The target is a carrier domain-containing protein from Cystobacterineae, possibly shown here as a single domain.

Target sequence, numbered in order from its first residue: MNQPQLLAGLTRYVAEEILEGDAEDLLPTTPLLELGILNSLETARLMAFVEKQYGIRVPDDAMRVENLSSLKAIADMVYACAQARQA

Starting nanobody (the binder), also numbered straight along the chain: EVQLVESGGGLVEAGGSLRLSCVASGLTLKPRHMAWFRQVPGQEREFVSHIRTSSGSTYYADSVKGRFTISRDNAKNAMYLQMNELKPDDTAVYYCAASFNRRIDYRNPDGYRFWGQGTQVTVSS

Predicted starting complex, target first:
């Protein structure tokens, strides 16, 4: 599992589960929190998906606005969590 | 920046009609839900009507069913509320609201991220 694969999987999840498949103009930089696409409930569901799909548990202290602001930010944060486990 | 602007409010006699408009700008994605709420001073915002943008499915509060019709024009990024057979009890500030998240309770104001500033509707007897 690498960062591009993680970004692609997260993008598919958001498009299919939150945006009802209509993801025209969904970009890695789309401001998910500002648009209300992610809220506390959707973030919890997303993190459950990450753990189930990739085996990566994201700690609560990583759940910050800067880490959740976009698909790219989330992918980078999850990848960093995965790297820390391997050390 | 997403902005919603209502228009079309005013003073009308009981039994009359008004058509409200809500024009959206700054959209980078299509909203999944759009709705009208109304508020009388000192009371909570009350659900009026909702349209699910993907299917076009519409829902109405019981108090307005049969009298109000919600519609949408995708080309203009606009939503409308046709209000017929108006009653004094319909007097309120009317707000349009939008959500990009499909998983909301459409009747609950807390599910909507974006709101207009409101337009006053006053129905005299």
């Amino acid at each position: 599992m690498n960062q591009p694969q993680l970004l692609a999987g997260l993008t598919r999840y958001v498009a299919e589960e939150i945006l009802e498949g209509d993801a025209e103009d969904l970009l890695p930089t789309t401001p998910l929190l500002e648009l209300g696409i992610l809220n506390s409930l959707e973030t919890a569901r997303l993190m459950a998906f990450v753990e189930k799909q990739y085996g990566i548990r994201v700690p609560d202290d990583a759940m910050r606005v800067e880490n959740l602001s976009s698909l790219k930010a989330i992918a980078d944060m999850v990848y960093a969590c995965a790297q820390a486990r391997q050390a | 920046e997403v902005q919603l602007v209502e228009s079309g409010g005013g003073l009308v006699e009981a039994g009359g009609s008004l058509r409200l408009s809500c024009v959206a700008s700054g959209l980078t994605l299509k909203p999944r839900h759009m709705a009208w709420f109304r508020q009388v001073p000192g009371q909570e915002r009350e659900f009026v009507s909702h349209i699910r943008t993907s299917s076009g499915s519409t829902y109405y509060a019981d108090s307005v069913k049969g009298r109000f019709t919600i519609s949408r024009d995708n080309a203009k990024n606009a939503m409308y509320l046709q209000m017929n057979e108006l009653k004094p009890d319909d007097t309120a500030v009317y707000y349009c609201a939008a959500s990009f998240n499909r998983r909301i309770d459409y009747r609950n104001p807390d599910g909507y991220r974006f709101w207009g500033q409101g337009t006053q509707v006053t129905v005299s007897s």

Nothing here has been measured in a lab: the structures are computed, and each effect is called from how a structure prediction model scores the interface.

Round 1: positions 102 and 103

Problem: The binder's R102 and R103 sit side by side in CDR3, the third binding loop. Round 1 makes two edits, R to E at position 102 and R to Y at position 103. Pick the right word for the variant's predicted binding: stronger or weaker?

Solution: Weaker, by prediction. The starting design stays the working design. Neither version docks in a way the model trusts, so there are no contacts to compare. The pair swaps two positive charges for a negative one and a neutral ring, which may suit an acidic partner less well, but nothing here separates the two edits.

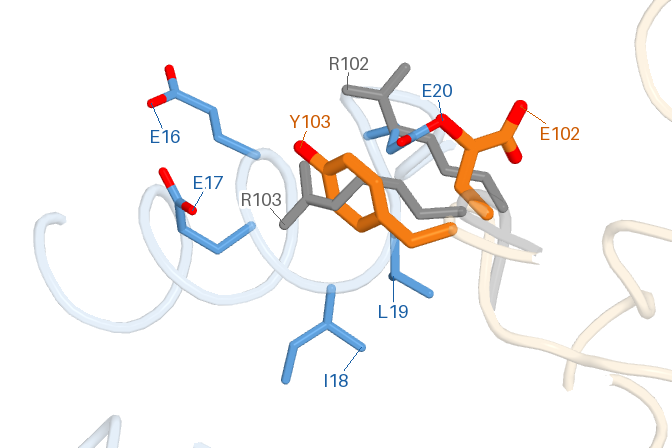
Close-up of R to E at position 102 and R to Y at position 103, with the old side chains gray, the new ones orange and target residues E16, E17, I18, L19 and E20 blue. The close-ups each come from a single predicted structure, whose polar contacts are dashed; a bond that most other predictions lack is treated as absent in the text.

Round 2: positions 29 and 100

Problem: L29 lies in CDR1, the first binding loop, and F100 in CDR3. The edits are L to I at position 29 and F to G at position 100. After both, how well does this binder bind?

Solution: Probably less well than before, so the working design is unchanged. Again the model finds no docking it trusts, before or after. The larger chemical change is at position 100, where glycine removes a whole aromatic side chain. That may cost greasy surface, though the two edits cannot be told apart.

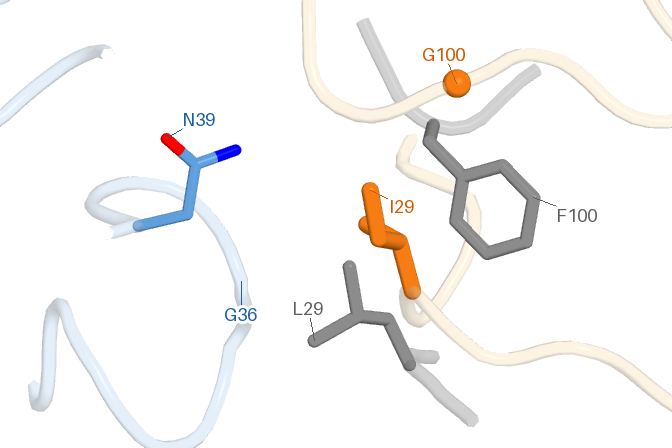
Close-up of L to I at position 29 and F to G at position 100, with target residues G36 and N39.

Round 3: positions 32 and 102

Problem: R32 is in CDR1 and R102 in CDR3. This round tries R to M at position 32 together with R to F at position 102. Does the pair hurt the binder's predicted binding?

Solution: Yes, it is predicted to hurt binding, and the working design keeps both arginines. With no reliable docking on either side of the change, the contacts cannot say why. Both edits trade a positive charge for a greasy side chain, so lost charge is a possible cause, not a demonstrated one.

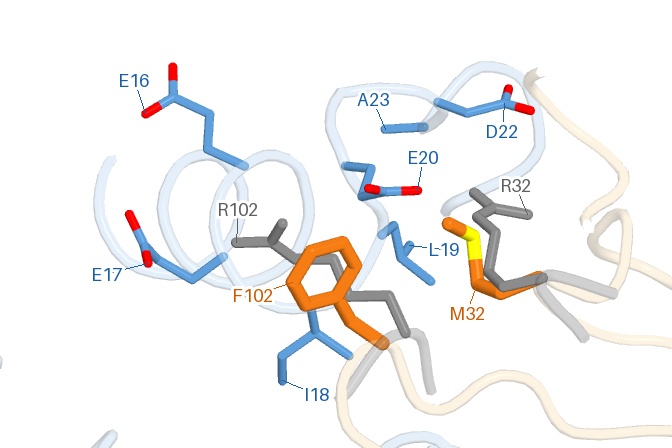
Close-up of R to M at position 32 and R to F at position 102, with target residues E16, E17, I18, L19, E20, D22 and A23.

Round 4: position 30

Problem: K30 is a positively charged residue in CDR1. The single edit is K to H at position 30. What is its likely effect?

Solution: Likely no real change in binding, so K30 stays in the working design. The binder still has no dependable placement on the target, and no contact can be credited or blamed. Histidine is also polar and can carry some positive charge, so the swap is fairly mild.

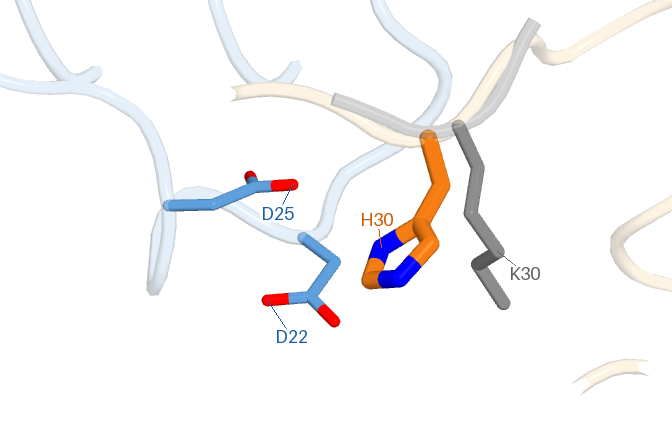
Close-up of K to H at position 30, with target residues D22 and D25.

Round 5: positions 28 and 114

Problem: T28 sits in CDR1 and F114 near the end of CDR3. The edits are T to Y at position 28 and F to K at position 114. Is the variant's predicted binding stronger or weaker?

Solution: Neither; it is predicted to be about equal, and the working design stays as it was. Replacing an aromatic ring with a charged chain is a drastic change, yet without a trusted docking its effect at the interface cannot be read. This result says little about what either position does once the binder is well placed.

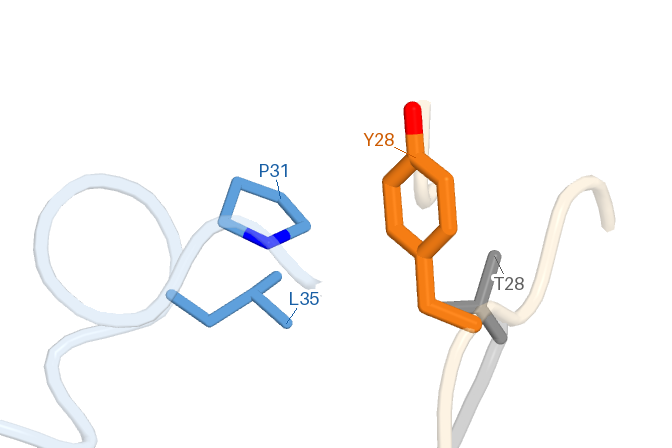
Close-up of T to Y at position 28, with target residues P31 and L35.

Round 6: position 32

Problem: The binder's R32 in CDR1 comes up again, this time alone. With R to P at position 32, how well does the binder bind?

Solution: Probably about as well as before, and the working design keeps R32. Proline removes the charge and stiffens the chain, but the model still has no firm placement for the binder. While that is so, R32 has no identifiable partner to lose, which may be why the swap costs nothing visible.

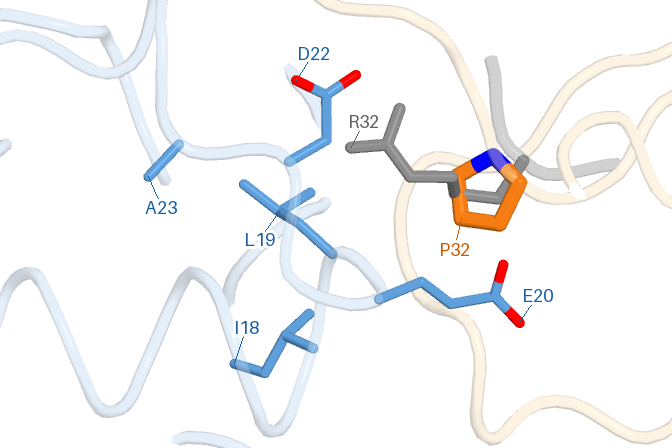
Close-up of R to P at position 32, with target residues I18, L19, E20, D22 and A23.

Round 7: positions 102 and 113

Problem: Both positions are in CDR3. The edits are R to H at position 102 and R to K at position 113. Does this pair hurt the binder's predicted binding?

Solution: No, it is predicted to help, and by a large margin. Both edits are carried into the working design. The binder now has a confident docking. H102 shares a backbone-to-backbone hydrogen bond with the target's I18 and its side chain rests against I18 and E20. K113 only grazes L33, E34, L35 and G36. The closer contacts at position 102 hint that it matters more, but the edits were never tested apart.

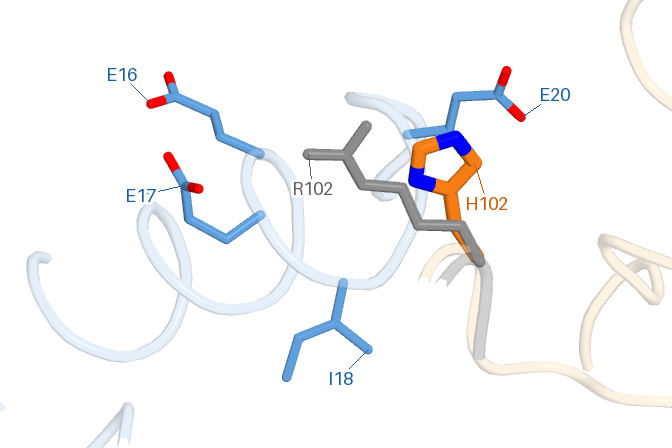
Close-up of R to H at position 102, with target residues E16, E17, I18 and E20.

Round 8: position 29

Problem: In the working design, the binder's L29 in CDR1 lies against the target's D25. The edit is L to G at position 29. What is the likely effect?

Solution: Likely a loss in binding, so L29 is kept. G29 has little contact left with D25. Nearby, the backbone of the binder's K30 gains a hydrogen bond to D25, but R32 loses its salt bridge with the target's D22. Glycine has no side chain to pack with, which plausibly loosens this edge of the interface.

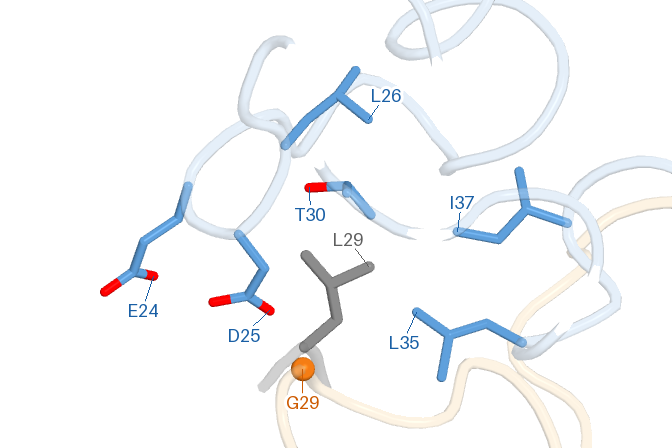
Close-up of L to G at position 29, with target residues E24, D25, L26, T30, L35 and I37.

Round 9: position 100

Problem: The binder's F100 in CDR3 packs against the target's L35 and I37, both greasy. The edit is F to Y at position 100. Pick the word for predicted binding: stronger or weaker?

Solution: Weaker, by prediction, and F100 stays in the working design. Y100 still touches L35 and I37, but the binder's R103 loses its hydrogen bond to the target's Y13. Tyrosine's added polar group may be less at home beside two greasy residues.

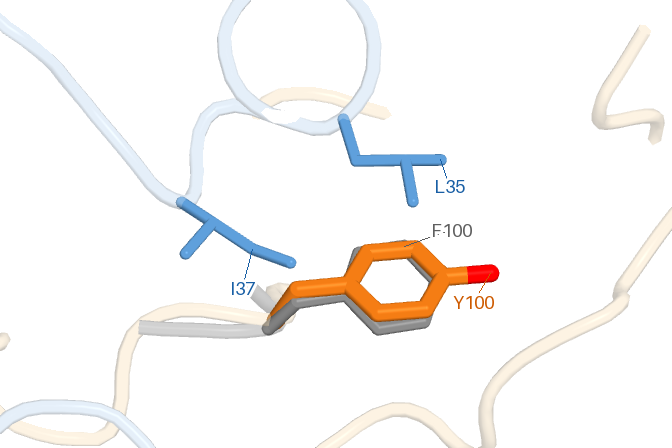
Close-up of F to Y at position 100, with target residues L35 and I37.

Round 10: positions 29 and 54

Problem: L29 packs on the target's D25, while S54, in CDR2, hydrogen-bonds to the target's E20. The edits are L to R at position 29 and S to K at position 54. After both, how well does the binder bind?

Solution: Probably much less well than before, so neither is kept. The confident docking disappears, and with it any view of the new side chains. Charge alone does not explain this, since both new residues are positive and their former partners are acidic. Losing the greasy L29 may matter, but the pair leaves that open.

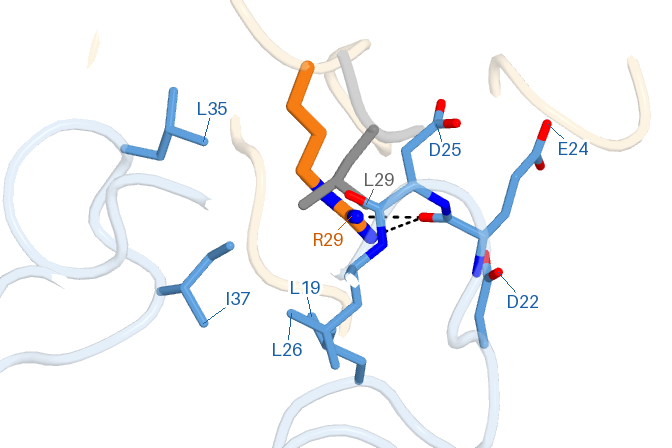
Close-up of L to R at position 29, with target residues L19, D22, E24, D25, L26, L35 and I37.

Round 11: position 100

Problem: F100 still packs against the target's L35 and I37. The edit is F to L at position 100. Does it hurt the binder's predicted binding?

Solution: No, it is predicted to help, and L100 joins the working design. The new side chain packs on the same two residues, so the contacts themselves do not account for the gain. One reasonable inference is that a smaller, non-aromatic greasy chain fits better beside leucine and isoleucine.

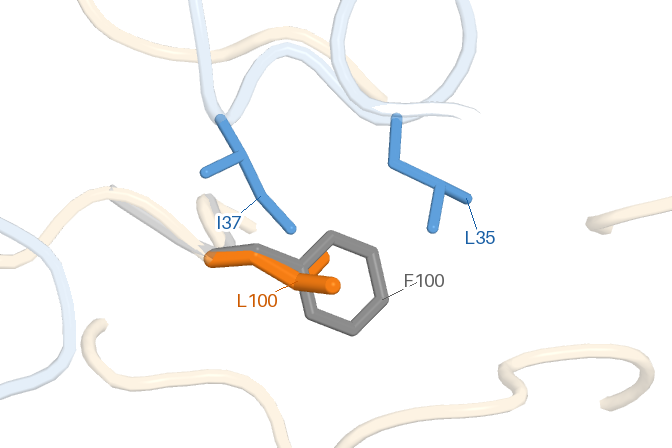
Close-up of F to L at position 100, with target residues L35 and I37.

Round 12: positions 101 and 103

Problem: In CDR3, the binder's N101 packs on the target's I18 and E42 and hydrogen-bonds to E42 and the backbone of I37. R103 forms salt bridges with E17 and E42 and hydrogen-bonds to Y13, despite lying near the like-charged R45. The edits are N to Y at position 101 and R to W at position 103. What is the likely effect?

Solution: Likely a large loss in binding, and the working design keeps N101 and R103. The confident docking is gone. Tryptophan cannot form R103's salt bridges, a plausible part of the cost, but the share owed to each edit is unknown.

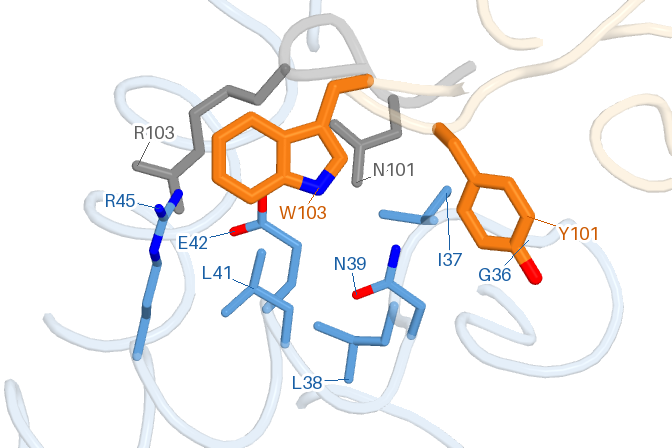
Close-up of N to Y at position 101 and R to W at position 103, with target residues G36, I37, L38, N39, L41, E42 and R45.

Round 13: positions 32 and 101

Problem: The binder's R32 now has clear partners: a salt bridge with the target's D22, hydrogen bonds to the backbones of L19 and D22, and packing on L19. The edits are R to G at position 32 and, once more, N to Y at position 101. Is predicted binding stronger or weaker?

Solution: Weaker by far, according to the prediction, so both original residues stay. No trusted docking survives. Glycine can supply neither the charge nor the reach of R32, which likely contributes, though N101's contacts are put at risk at the same time.

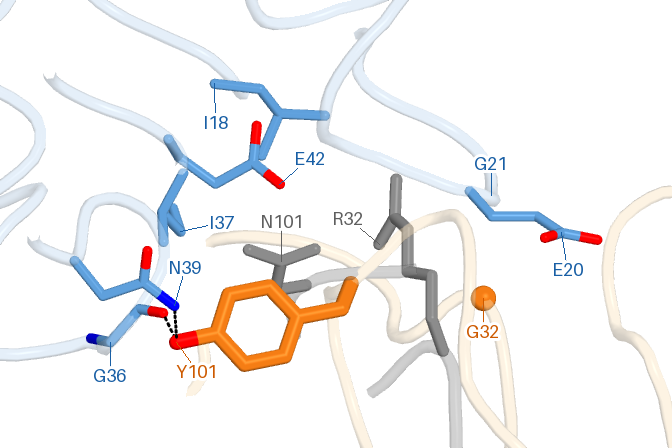
Close-up of R to G at position 32 and N to Y at position 101, with target residues I18, E20, G21, G36, I37, N39 and E42.

Round 14: position 102

Problem: H102 shares a backbone-to-backbone hydrogen bond with the target's I18 and packs on I18 and E20. The edit is H to Y at position 102. How well does the binder bind now?

Solution: Probably much less well than before, so H102 remains. The backbone hydrogen bond and the contact with E20 persist; only the packing on I18 is lost. That seems little for so large a drop. Tyrosine's bulk may be awkward here, but the contacts do not settle it.

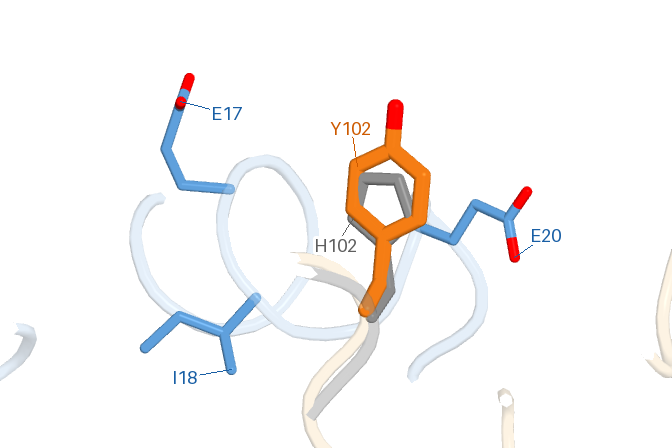
Close-up of H to Y at position 102, with target residues E17, I18 and E20.

Round 15: positions 29 and 52

Problem: L29 packs on the target's D25 and L26, and the binder's R52 in CDR2 forms a salt bridge with E20. The edits are L to F at position 29 and R to D at position 52. Does the pair hurt predicted binding?

Solution: Yes, it is predicted to hurt binding badly, and neither edit is kept. F29 actually reaches more of the target, adding T30 and L35, but D52 has no steady partner. R32 shifts to a salt bridge with E20 and gives up L19, and K30 loses its salt bridge with E24. Putting a negative charge near acidic E20 is a likely problem, though F29 is not cleared.

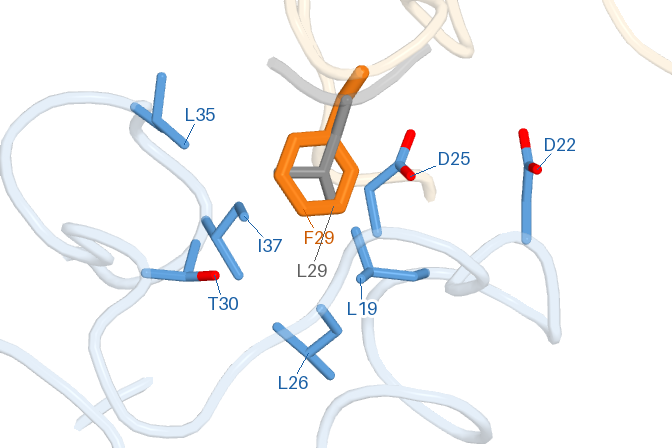
Close-up of L to F at position 29, with target residues L19, D22, D25, L26, T30, L35 and I37.

Round 16: position 114

Problem: With the binder confidently docked, F114 at the end of CDR3 packs on the target's L35. The edit is F to V at position 114. What is the likely effect?

Solution: Likely a large loss in binding, so F114 stays. The trusted docking vanishes. Valine is greasy too, so greasiness alone is evidently not enough; the size or aromatic ring of phenylalanine probably matters.

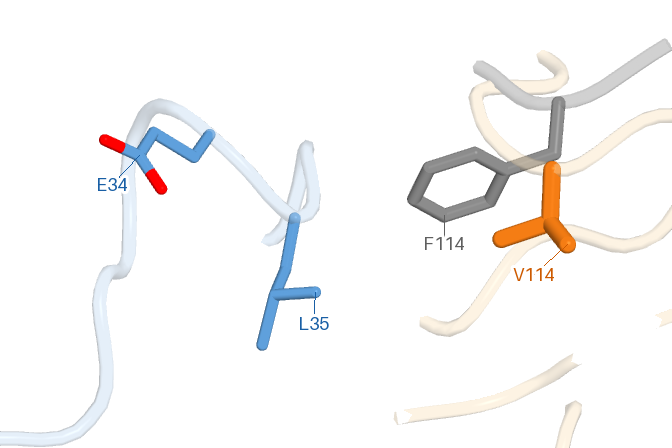
Close-up of F to V at position 114, with target residues E34 and L35.

Round 17: positions 54 and 102

Problem: S54 hydrogen-bonds to the target's E20, and H102 packs on I18 and E20 besides its backbone hydrogen bond with I18. The edits are S to R at position 54 and H to G at position 102. Is predicted binding stronger or weaker?

Solution: Stronger, by prediction, and both edits enter the working design. R54 packs on E20 and D22 and forms a salt bridge with D22, a sensible match of opposite charges. G102 drops the side-chain packing but keeps the backbone hydrogen bond. R32 now also packs on E20, while R103 packs on E42 and loses its hydrogen bond to the backbone of E17. The two edits' shares are unknown.

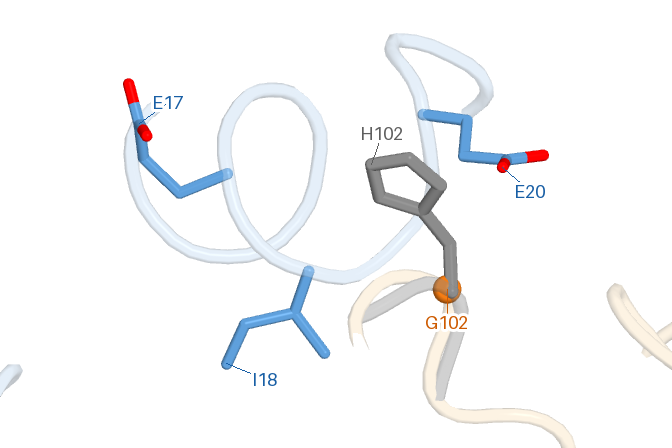
Close-up of H to G at position 102, with target residues E17, I18 and E20.

The final design

Problem: Which design stands best after the last round?

Solution: The working design from round 17, predicted to bind far better than the start. It carries R54, L100, G102 and K113.

Final nanobody sequence: EVQLVESGGGLVEAGGSLRLSCVASGLTLKPRHMAWFRQVPGQEREFVSHIRTRSGSTYYADSVKGRFTISRDNAKNAMYLQMNELKPDDTAVYYCAASLNGRIDYRNPDGYKFWGQGTQVTVSS

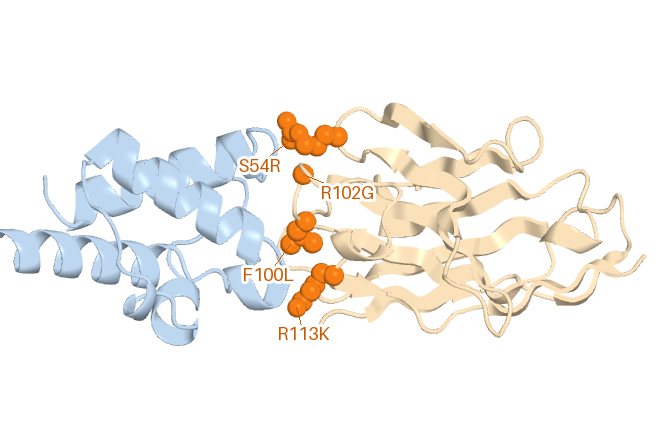
The whole final complex, with the target pale blue, the binder pale orange and the side chains that differ from the start shown as orange spheres.

What this target wants from a binder

Problem: Which positions carry the interface, and what does each need?

Solution: The predictions favor positive charge facing the target's acidic residues. R32 and R54 pair with D22, R52 with E20, and R103 with E17 and E42. Once the binder is docked, every edit that removes charge at 32, 52 or 103 scores far worse, though always alongside a second edit. At 54, arginine came with a gain and lysine with a loss, each in a pair, so the preference for arginine is tentative.

Around L35 and I37, the predictions favor greasy side chains of the right shape. At position 100, leucine beats phenylalanine, which beats tyrosine. At 114, phenylalanine is worth keeping over valine. L29, against D25 and L26, is best left alone: no replacement helps, and glycine hurts by itself.

N101 should probably stay, since tyrosine fails there in both pairs tried. At 102, the backbone hydrogen bond with I18 appears in every docked version, so a small residue can serve, while tyrosine is best avoided. K113 makes only light contact, and its own value remains untested.